The target is the RNA-binding protein KhpA from Chloroflexota.

Target sequence: MADNQEPKTPEELVKYIASNLVENTDEISIETVEEENKIILRLTVDENDKGKIIGKNGKIAKSIRNVLKLASTKDKNRYILEII

Starting nanobody, numbered sequentially along its chain: QVQLVETGGGLVQPGGSLRLSCTASGFTLSDYSTNWVRQAPGKGLEWLSGISDGGDIIYYADSVKGRFTISRDNAKNTLYLQMNSLQPDDTAVYFCAKLPDSGSMTPDPPAFDIWGQGTQVTVSS

Predicted structure:
Amino acid sequence: MADNQEPKTPEELVKYIASNLVENTDEISIETVEEENKIILRLTVDENDKGKIIGKNGKIAKSIRNVLKLASTKDKNRYILEII
Amino acid sequence: QVQLVETGGGLVQPGGSLRLSCTASGFTLSDYSTNWVRQAPGKGLEWLSGISDGGDIIYYADSVKGRFTISRDNAKNTLYLQMNSLQPDDTAVYFCAKLPDSGSMTPDPPAFDIWGQGTQVTVSS
Repeated sequence: MADNQEPKTPEELVKYIASNLVENTDEISIETVEEENKIILRLTVDENDKGKIIGKNGKIAKSIRNVLKLASTKDKNRYILEII
Repeated sequence: QVQLVETGGGLVQPGGSLRLSCTASGFTLSDYSTNWVRQAPGKGLEWLSGISDGGDIIYYADSVKGRFTISRDNAKNTLYLQMNSLQPDDTAVYFCAKLPDSGSMTPDPPAFDIWGQGTQVTVSS
């Protein structure tokens, strides 16, 4: 049985994945910015956690890429994650 | 055969703007993570920003967030860096570079395999 009864939004999924990768979960914030034909998810994390979102040795976590790809497939809008 | 060439550097006053371009030949930029790196006089390399192979993940260093914007024009096989609110400590040689594998981005120590020759940016009154 799923942990929630509604599908998570791309924003919620990215924040959830980030919360499992960082040390300081209290510093996570995300802002959604809509532009023509794209949606920008601006993820702010603690300075020491930025590398953990991108991944060890700079490899992007596949779960993050999968969320963005799936969201873009379902919507007309392109999803972009900005890690700031 | 493969090459990255930066253009757009120059002298600019504090508070000014410049747009750097980096054109690739011999390979397709959008197959790789491509990045901007700078080296100030007497300093080490600083990774400024990167854009993933799909263009769906973008990174900015704290030193430039809010002032610099990375973008890529796949039809022109060209990477851009729009630099606004330039200050004297932005003075550096700016390089574009690519990672060898798709799906990688750095703020860890970079393993870039192809670099441009660099373009000088000087911010001075």

All structures and binding outcomes here are computed predictions, not laboratory measurements.

## Step 1: I57L

Binder I57, in CDR2, rests against target R65. What happens when it becomes its isomer, leucine?

Predicted affinity falls sharply, and the starting design remains the baseline. The variant has no reliable placement on the target. Since the two side chains match in size and greasiness, the position probably depends on shape.

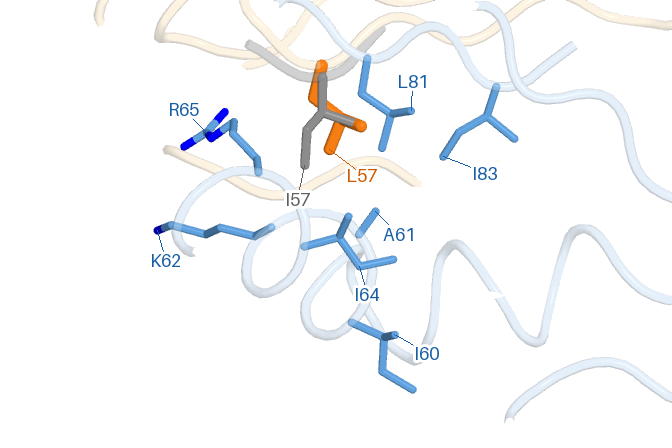
I57L near target A61, R65 and L81, with the old side chain in gray, the new one in orange and target residues in blue. Dashes in these pictures mark polar contacts in a single prediction; some don't hold up in repeat predictions, and the text doesn't count them.

## Step 2: D101G

Binder D101, in CDR3, makes no lasting contact with the target. Does reducing it to glycine matter?

The swap is predicted to be beneficial and joins the baseline. G101 makes no lasting contact either, so the contacts do not explain the gain. Removing a charge or freeing the backbone may help the loop settle.

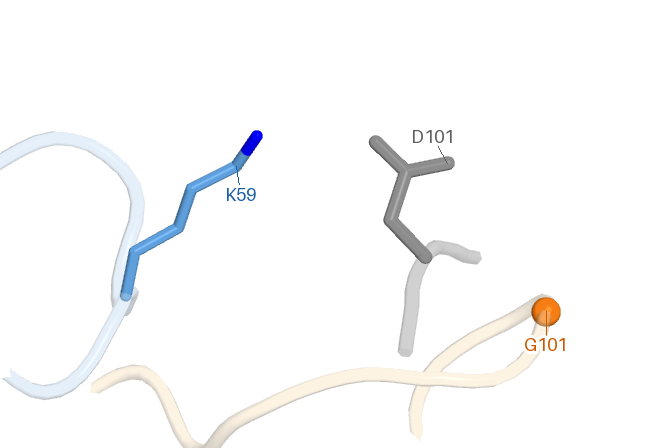
D101G, with target K59.

## Step 3: D53Y+S104I

Binder D53, in CDR2, forms a salt bridge with target R65, while S104 in CDR3 hydrogen-bonds to the backbone of target G58. How do larger, more hydrophobic residues fare here?

The pair ranks far worse than the baseline and is dropped. No dependable bound arrangement emerges. Tyrosine lacks the charge for the bridge and isoleucine lacks serine's hydroxyl, so either swap could be responsible.

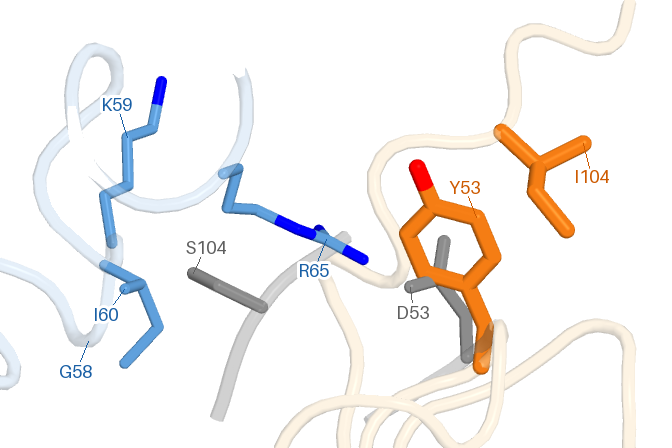
D53Y+S104I overlaid on the earlier design's pose, with target G58, K59, I60 and R65.

## Step 4: D56P+Y59W

In CDR2, binder D56 forms a salt bridge with target R65 and a backbone hydrogen bond with target L81. Binder Y59 lies against target K50 and I54. What do proline and tryptophan do in their places?

Together they are predicted to be strongly deleterious, and neither is kept. The binder's position becomes uncertain. Proline removes both the charge and the backbone NH, and tryptophan may be too bulky, but their effects cannot be separated.

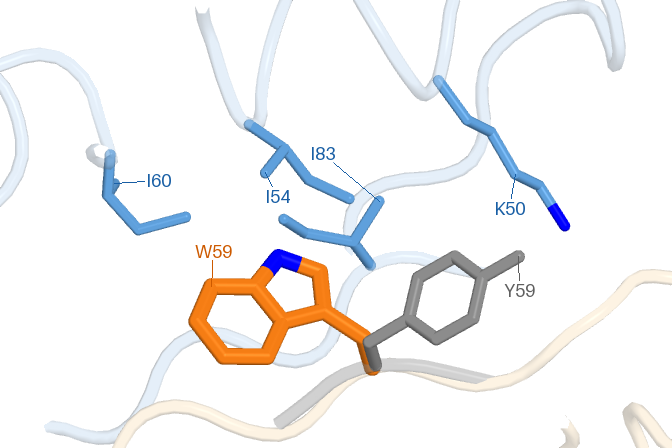
Y59W overlaid on the earlier design's pose, with target K50, I54, I60 and I83.

## Step 5: G54E+P107M

Binder G54, in CDR2, hydrogen-bonds through its backbone to target R78, and P107 in CDR3 only grazes target I54. What comes of giving both positions longer side chains?

Predicted affinity rises, and both swaps enter the baseline. Binder E54 keeps the backbone bond and adds a salt bridge with target K69, while binder M107 settles against target I54. An acid beside a lysine and a flexible hydrophobic chain beside an isoleucine are both plausible gains, though neither is tested alone.

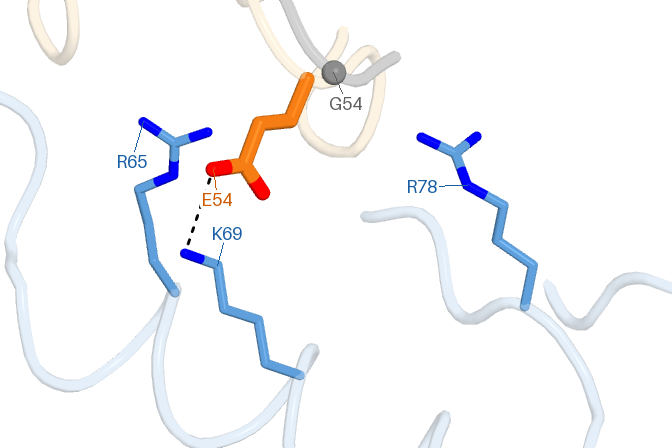
G54E, with target R65, K69 and R78.

## Step 6: D53S

Binder D53 pairs its charge with target R65. Can a small, polar serine stand in for it?

This variant ranks far worse, so aspartate stays. No convincing complex is predicted. Because the swap comes alone, it points to D53 itself, whose negative charge probably holds the arginine in a way a hydroxyl cannot.

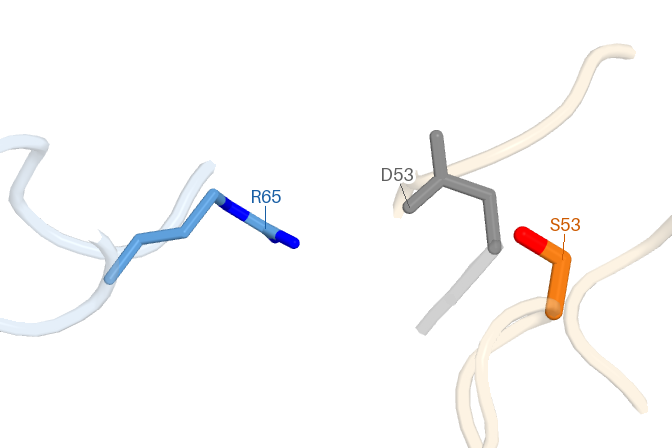
D53S, with target R65.

## Step 7: G103S

Binder G103, in CDR3, brushes target I60 and R65. What is the effect of adding a small side chain?

Predicted affinity falls, and the baseline keeps glycine. S103 finds no consistent partner on the target. Glycine may allow a close approach or a backbone turn that serine makes less comfortable.

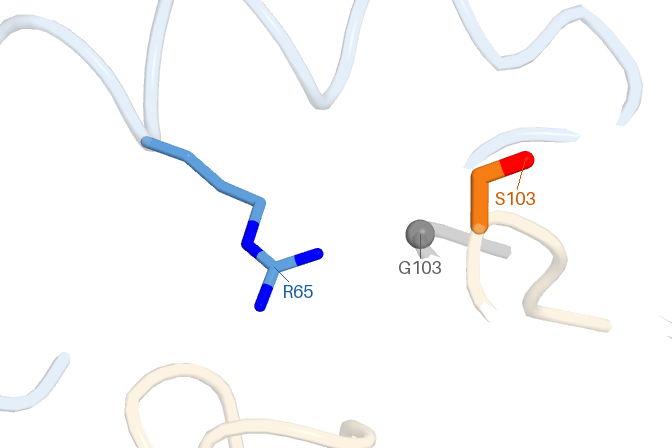
G103S, with target R65.

## Step 8: G55Q+I58M

In CDR2, the backbone of binder G55 hydrogen-bonds to target R78. Binder I58 lies against target I80 and E82 and pairs its backbone with target L81 and I83. How does the design respond to changing both?

It ranks far worse, and both swaps are discarded. The variant lacks a well-defined pose. Glycine suits tight turns and β-branched isoleucine suits strands, so either swap might disturb the pairing of CDR2 with the target's strand.

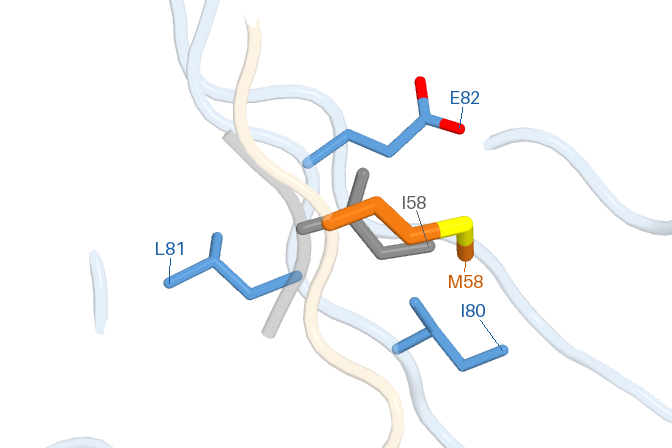
I58M overlaid on the earlier design's pose, with target I80, L81 and E82.

## Step 9: I57D

Binder I57 now touches target I60 and R65. With an arginine so close, how does aspartate fare?

The swap is predicted to be highly deleterious and is not kept. The binder can no longer be placed with confidence. Taken with I57L, this suggests that the site needs a particular hydrophobic shape, for which an opposite charge near the arginine is no substitute.

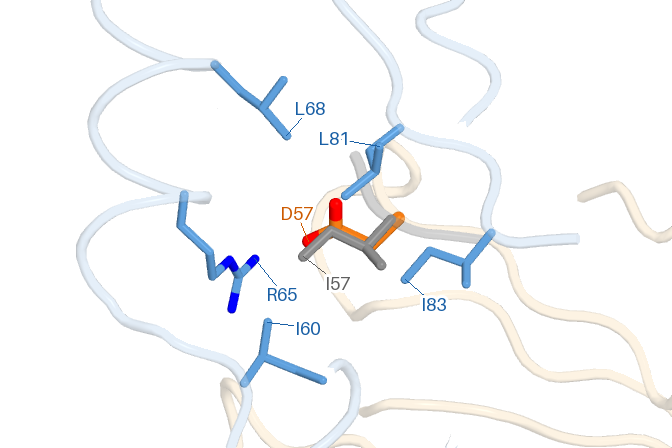
I57D overlaid on the earlier design's pose, with target I60, R65, L68, L81 and I83.

## Step 10: T106I

Binder T106, in CDR3, makes only glancing contact with target I54. What follows from making it isoleucine?

Predicted affinity falls steeply, so threonine stays. Binder I106 makes no stable contact with the target. The loss of so light a touch hardly explains the result; threonine may instead support the loop's shape.

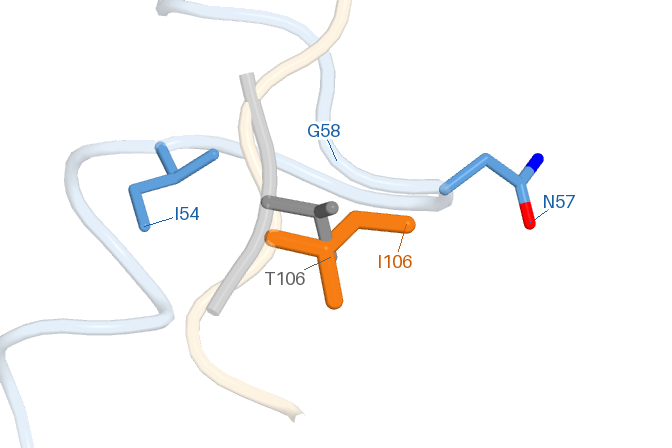
T106I, with target I54, N57 and G58.

## Step 11: D56K

Binder D56 bridges to target R65, leans on target L68 and shares a backbone hydrogen bond with target L81. What does reversing its charge do?

The design ranks far worse, leaving the baseline unchanged. Its bound position is unresolved. Lysine could in principle keep the backbone bond, so the likely cause is trading attraction to target R65 for repulsion.

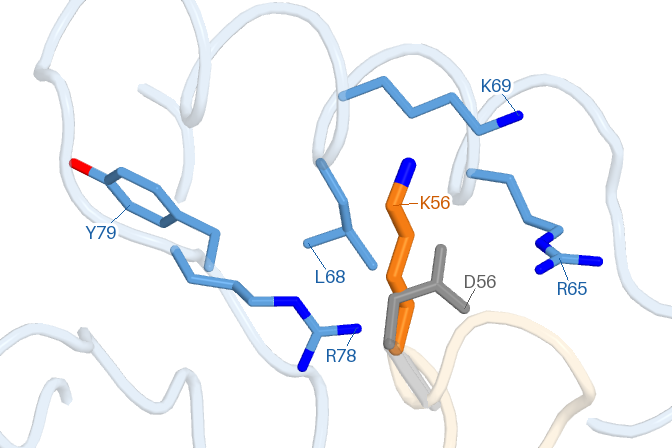
D56K overlaid on the earlier design's pose, with target R65, L68, K69 and R78.

## Step 12: I57V+M107F

Binder I57 sits against target I60 and R65, and binder M107 against target I54. What if the first shrinks and the second becomes aromatic?

The combination is predicted to be strongly deleterious and is set aside. It yields no trustworthy pose. Valine may leave a gap, and phenylalanine may fit less readily than methionine, but this step cannot apportion the loss.

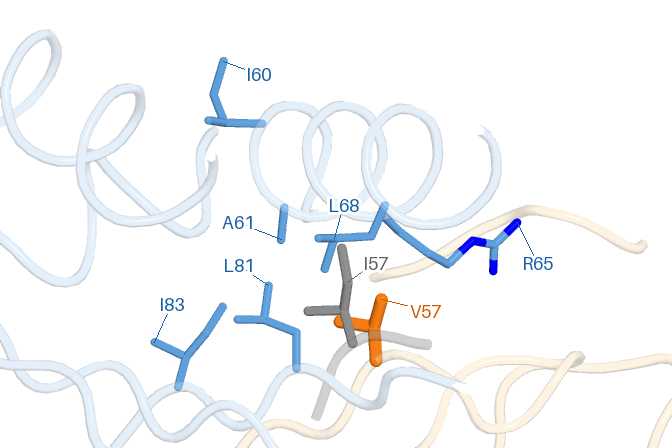
I57V, with target I60, A61, R65 and L68.

## Step 13: S104L

Binder S104 now only skims target G58 and K59. How does leucine compare?

It is predicted to be about neutral, and the baseline retains serine. Binder L104 rests on target K62 and R65. New packing also appears between binder E54 and target R65, binder I57 and target A61, and binder Y59 and target K50. However, binder M105 loses its backbone hydrogen bond with target G58, so gains and loss may roughly cancel.

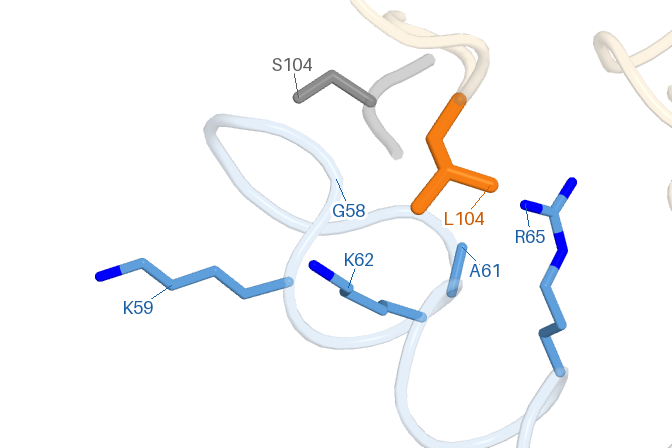
S104L, with target G58, K59, K62 and R65.

## Step 14: P110S

Binder P110, in CDR3, has no persistent contact with the target. Does serine make a difference there?

Predicted affinity rises sharply, and P110S joins the baseline. S110 has no persistent contact either, but binder E54 now lies against target R65, and binder I57 and M105 both reach target A61. The effect seems indirect: releasing proline's backbone constraint may let the loops seat more closely on the target's helix.

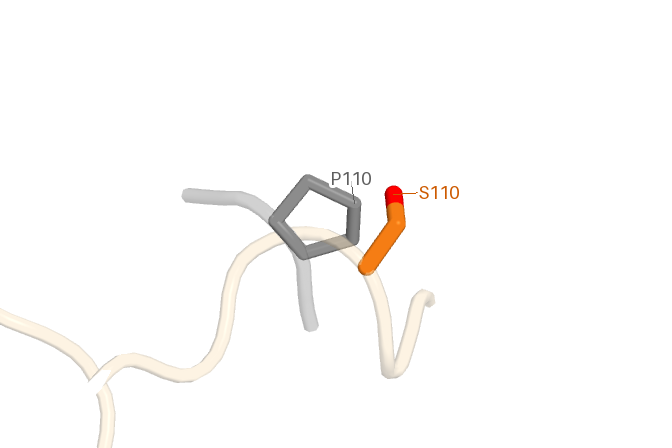
P110S, with no target residue near enough to be drawn.

## Step 15: D53P

In the new baseline, binder D53 still forms its salt bridge with target R65. What does proline do here?

It ranks far worse and is not carried forward. P53 has no steady partner. Binder E54 also loses its packing against target R65 and its bridge to target K69, and binder M105 leaves target A61. As with D53S, the missing charge is the likely cause, perhaps compounded by a distorted loop.

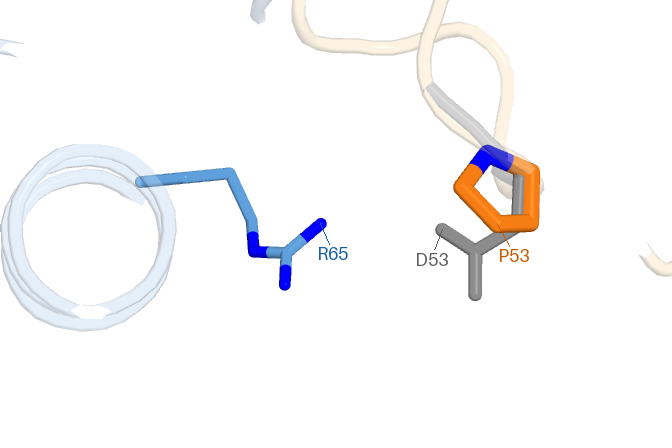
D53P, with target R65.

## Step 16: Y59F

Binder Y59 lies against target I54 and I83. What happens when its ring loses the hydroxyl?

The swap is predicted to be deleterious, so tyrosine stays. F59 touches the same target residues, but binder M105 loses contact with target A61. The ring's own contacts do not explain the decline; the hydroxyl may help position neighboring parts of the binder.

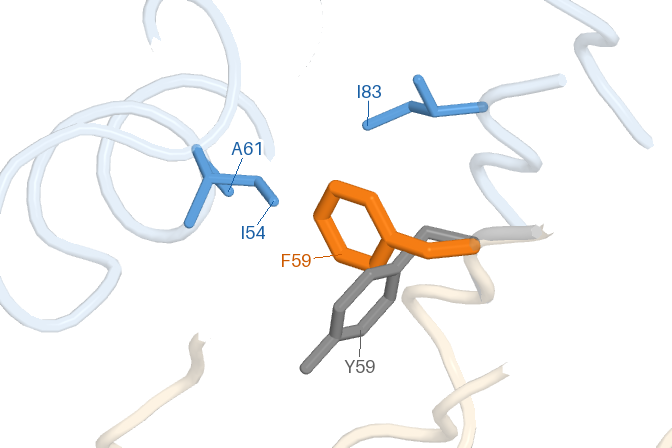
Y59F, with target I54, A61 and I83.

## Step 17: E54G+S104T

Binder E54 rests on target R65, forms salt bridges with target R65 and K69, and bonds through its backbone to target R78. Binder S104 just reaches target N57. How do glycine and threonine fare in their places?

Predicted affinity falls a long way, and the baseline stands. Binder G54 keeps only the backbone bond, T104 has no regular contact, and the binder's framework K65 comes near the like-charged target K50. The lost bridges are the likeliest cause, although a contribution from S104T cannot be excluded.

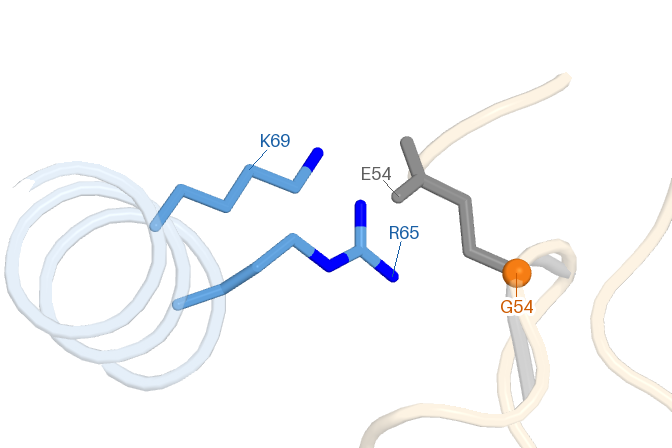
E54G, with target R65 and K69.

## Step 18: M107F

Binder M107 now nestles against target K50 and I54. What does phenylalanine do on its own?

The variant ranks far worse, and methionine is retained. Binder F107 touches target G51 and I54. Binder S52 gains a hydrogen bond to target R65, while binder E54 loses its salt bridge to that arginine. The rigid ring may shift the binder enough to disturb the charge pairing in CDR2.

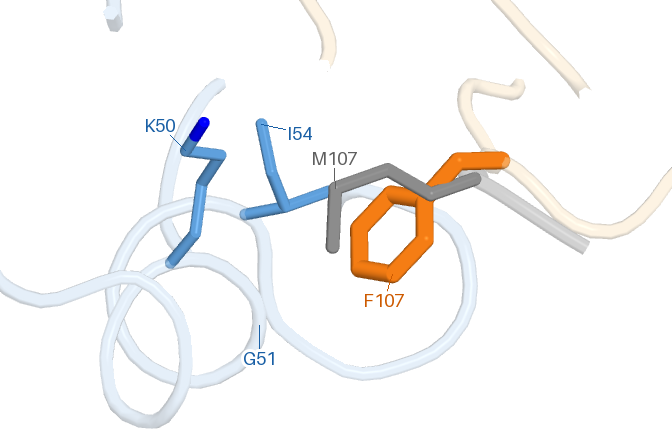
M107F, with target K50, G51 and I54.

## The resulting design

The best design is the baseline from step 14, G54E+D101G+P107M+P110S. It ranks far better than the start, and its interface is predicted with confidence.

Final sequence: QVQLVETGGGLVQPGGSLRLSCTASGFTLSDYSTNWVRQAPGKGLEWLSGISDEGDIIYYADSVKGRFTISRDNAKNTLYLQMNSLQPDDTAVYFCAKLPGSGSMTMDPSAFDIWGQGTQVTVSS

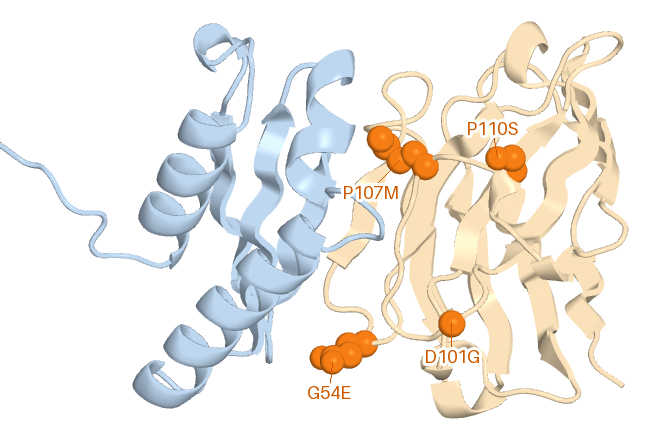
The whole final complex, with the target in pale blue, the binder in pale orange and the side chains that differ from the start as orange spheres.

## What this target wants

The predictions favor an acidic CDR2 facing the target's basic helix. Binder D53, E54 and D56 gather around target R65, and E54 also reaches target K69. Beside them, the backbones of binder D56, I58 and Y60 pair with the target's strand at L81 and I83. In the framework, binder D62 bridges to target K50, though no swap tests its value.

The favored packing is specific: isoleucine at binder position 57 against target A61 and R65, tyrosine at 59 against target I54 and I83, and flexible methionine at 107 against target K50 and I54. Elsewhere in CDR3, binder M105 lies on target G58, A61 and K62. The predictions prefer glycine at binder positions 101 and 103, threonine at 106 and serine at 110, probably for their effect on loop shape, while position 104 accepts leucine as well as serine.

They disfavor removing or reversing the CDR2 charges, putting an acid at binder position 57, and placing phenylalanine at 107. Even swaps as conservative as I57L and Y59F lower predicted affinity, so similar chemistry is not enough at these closely fitted positions.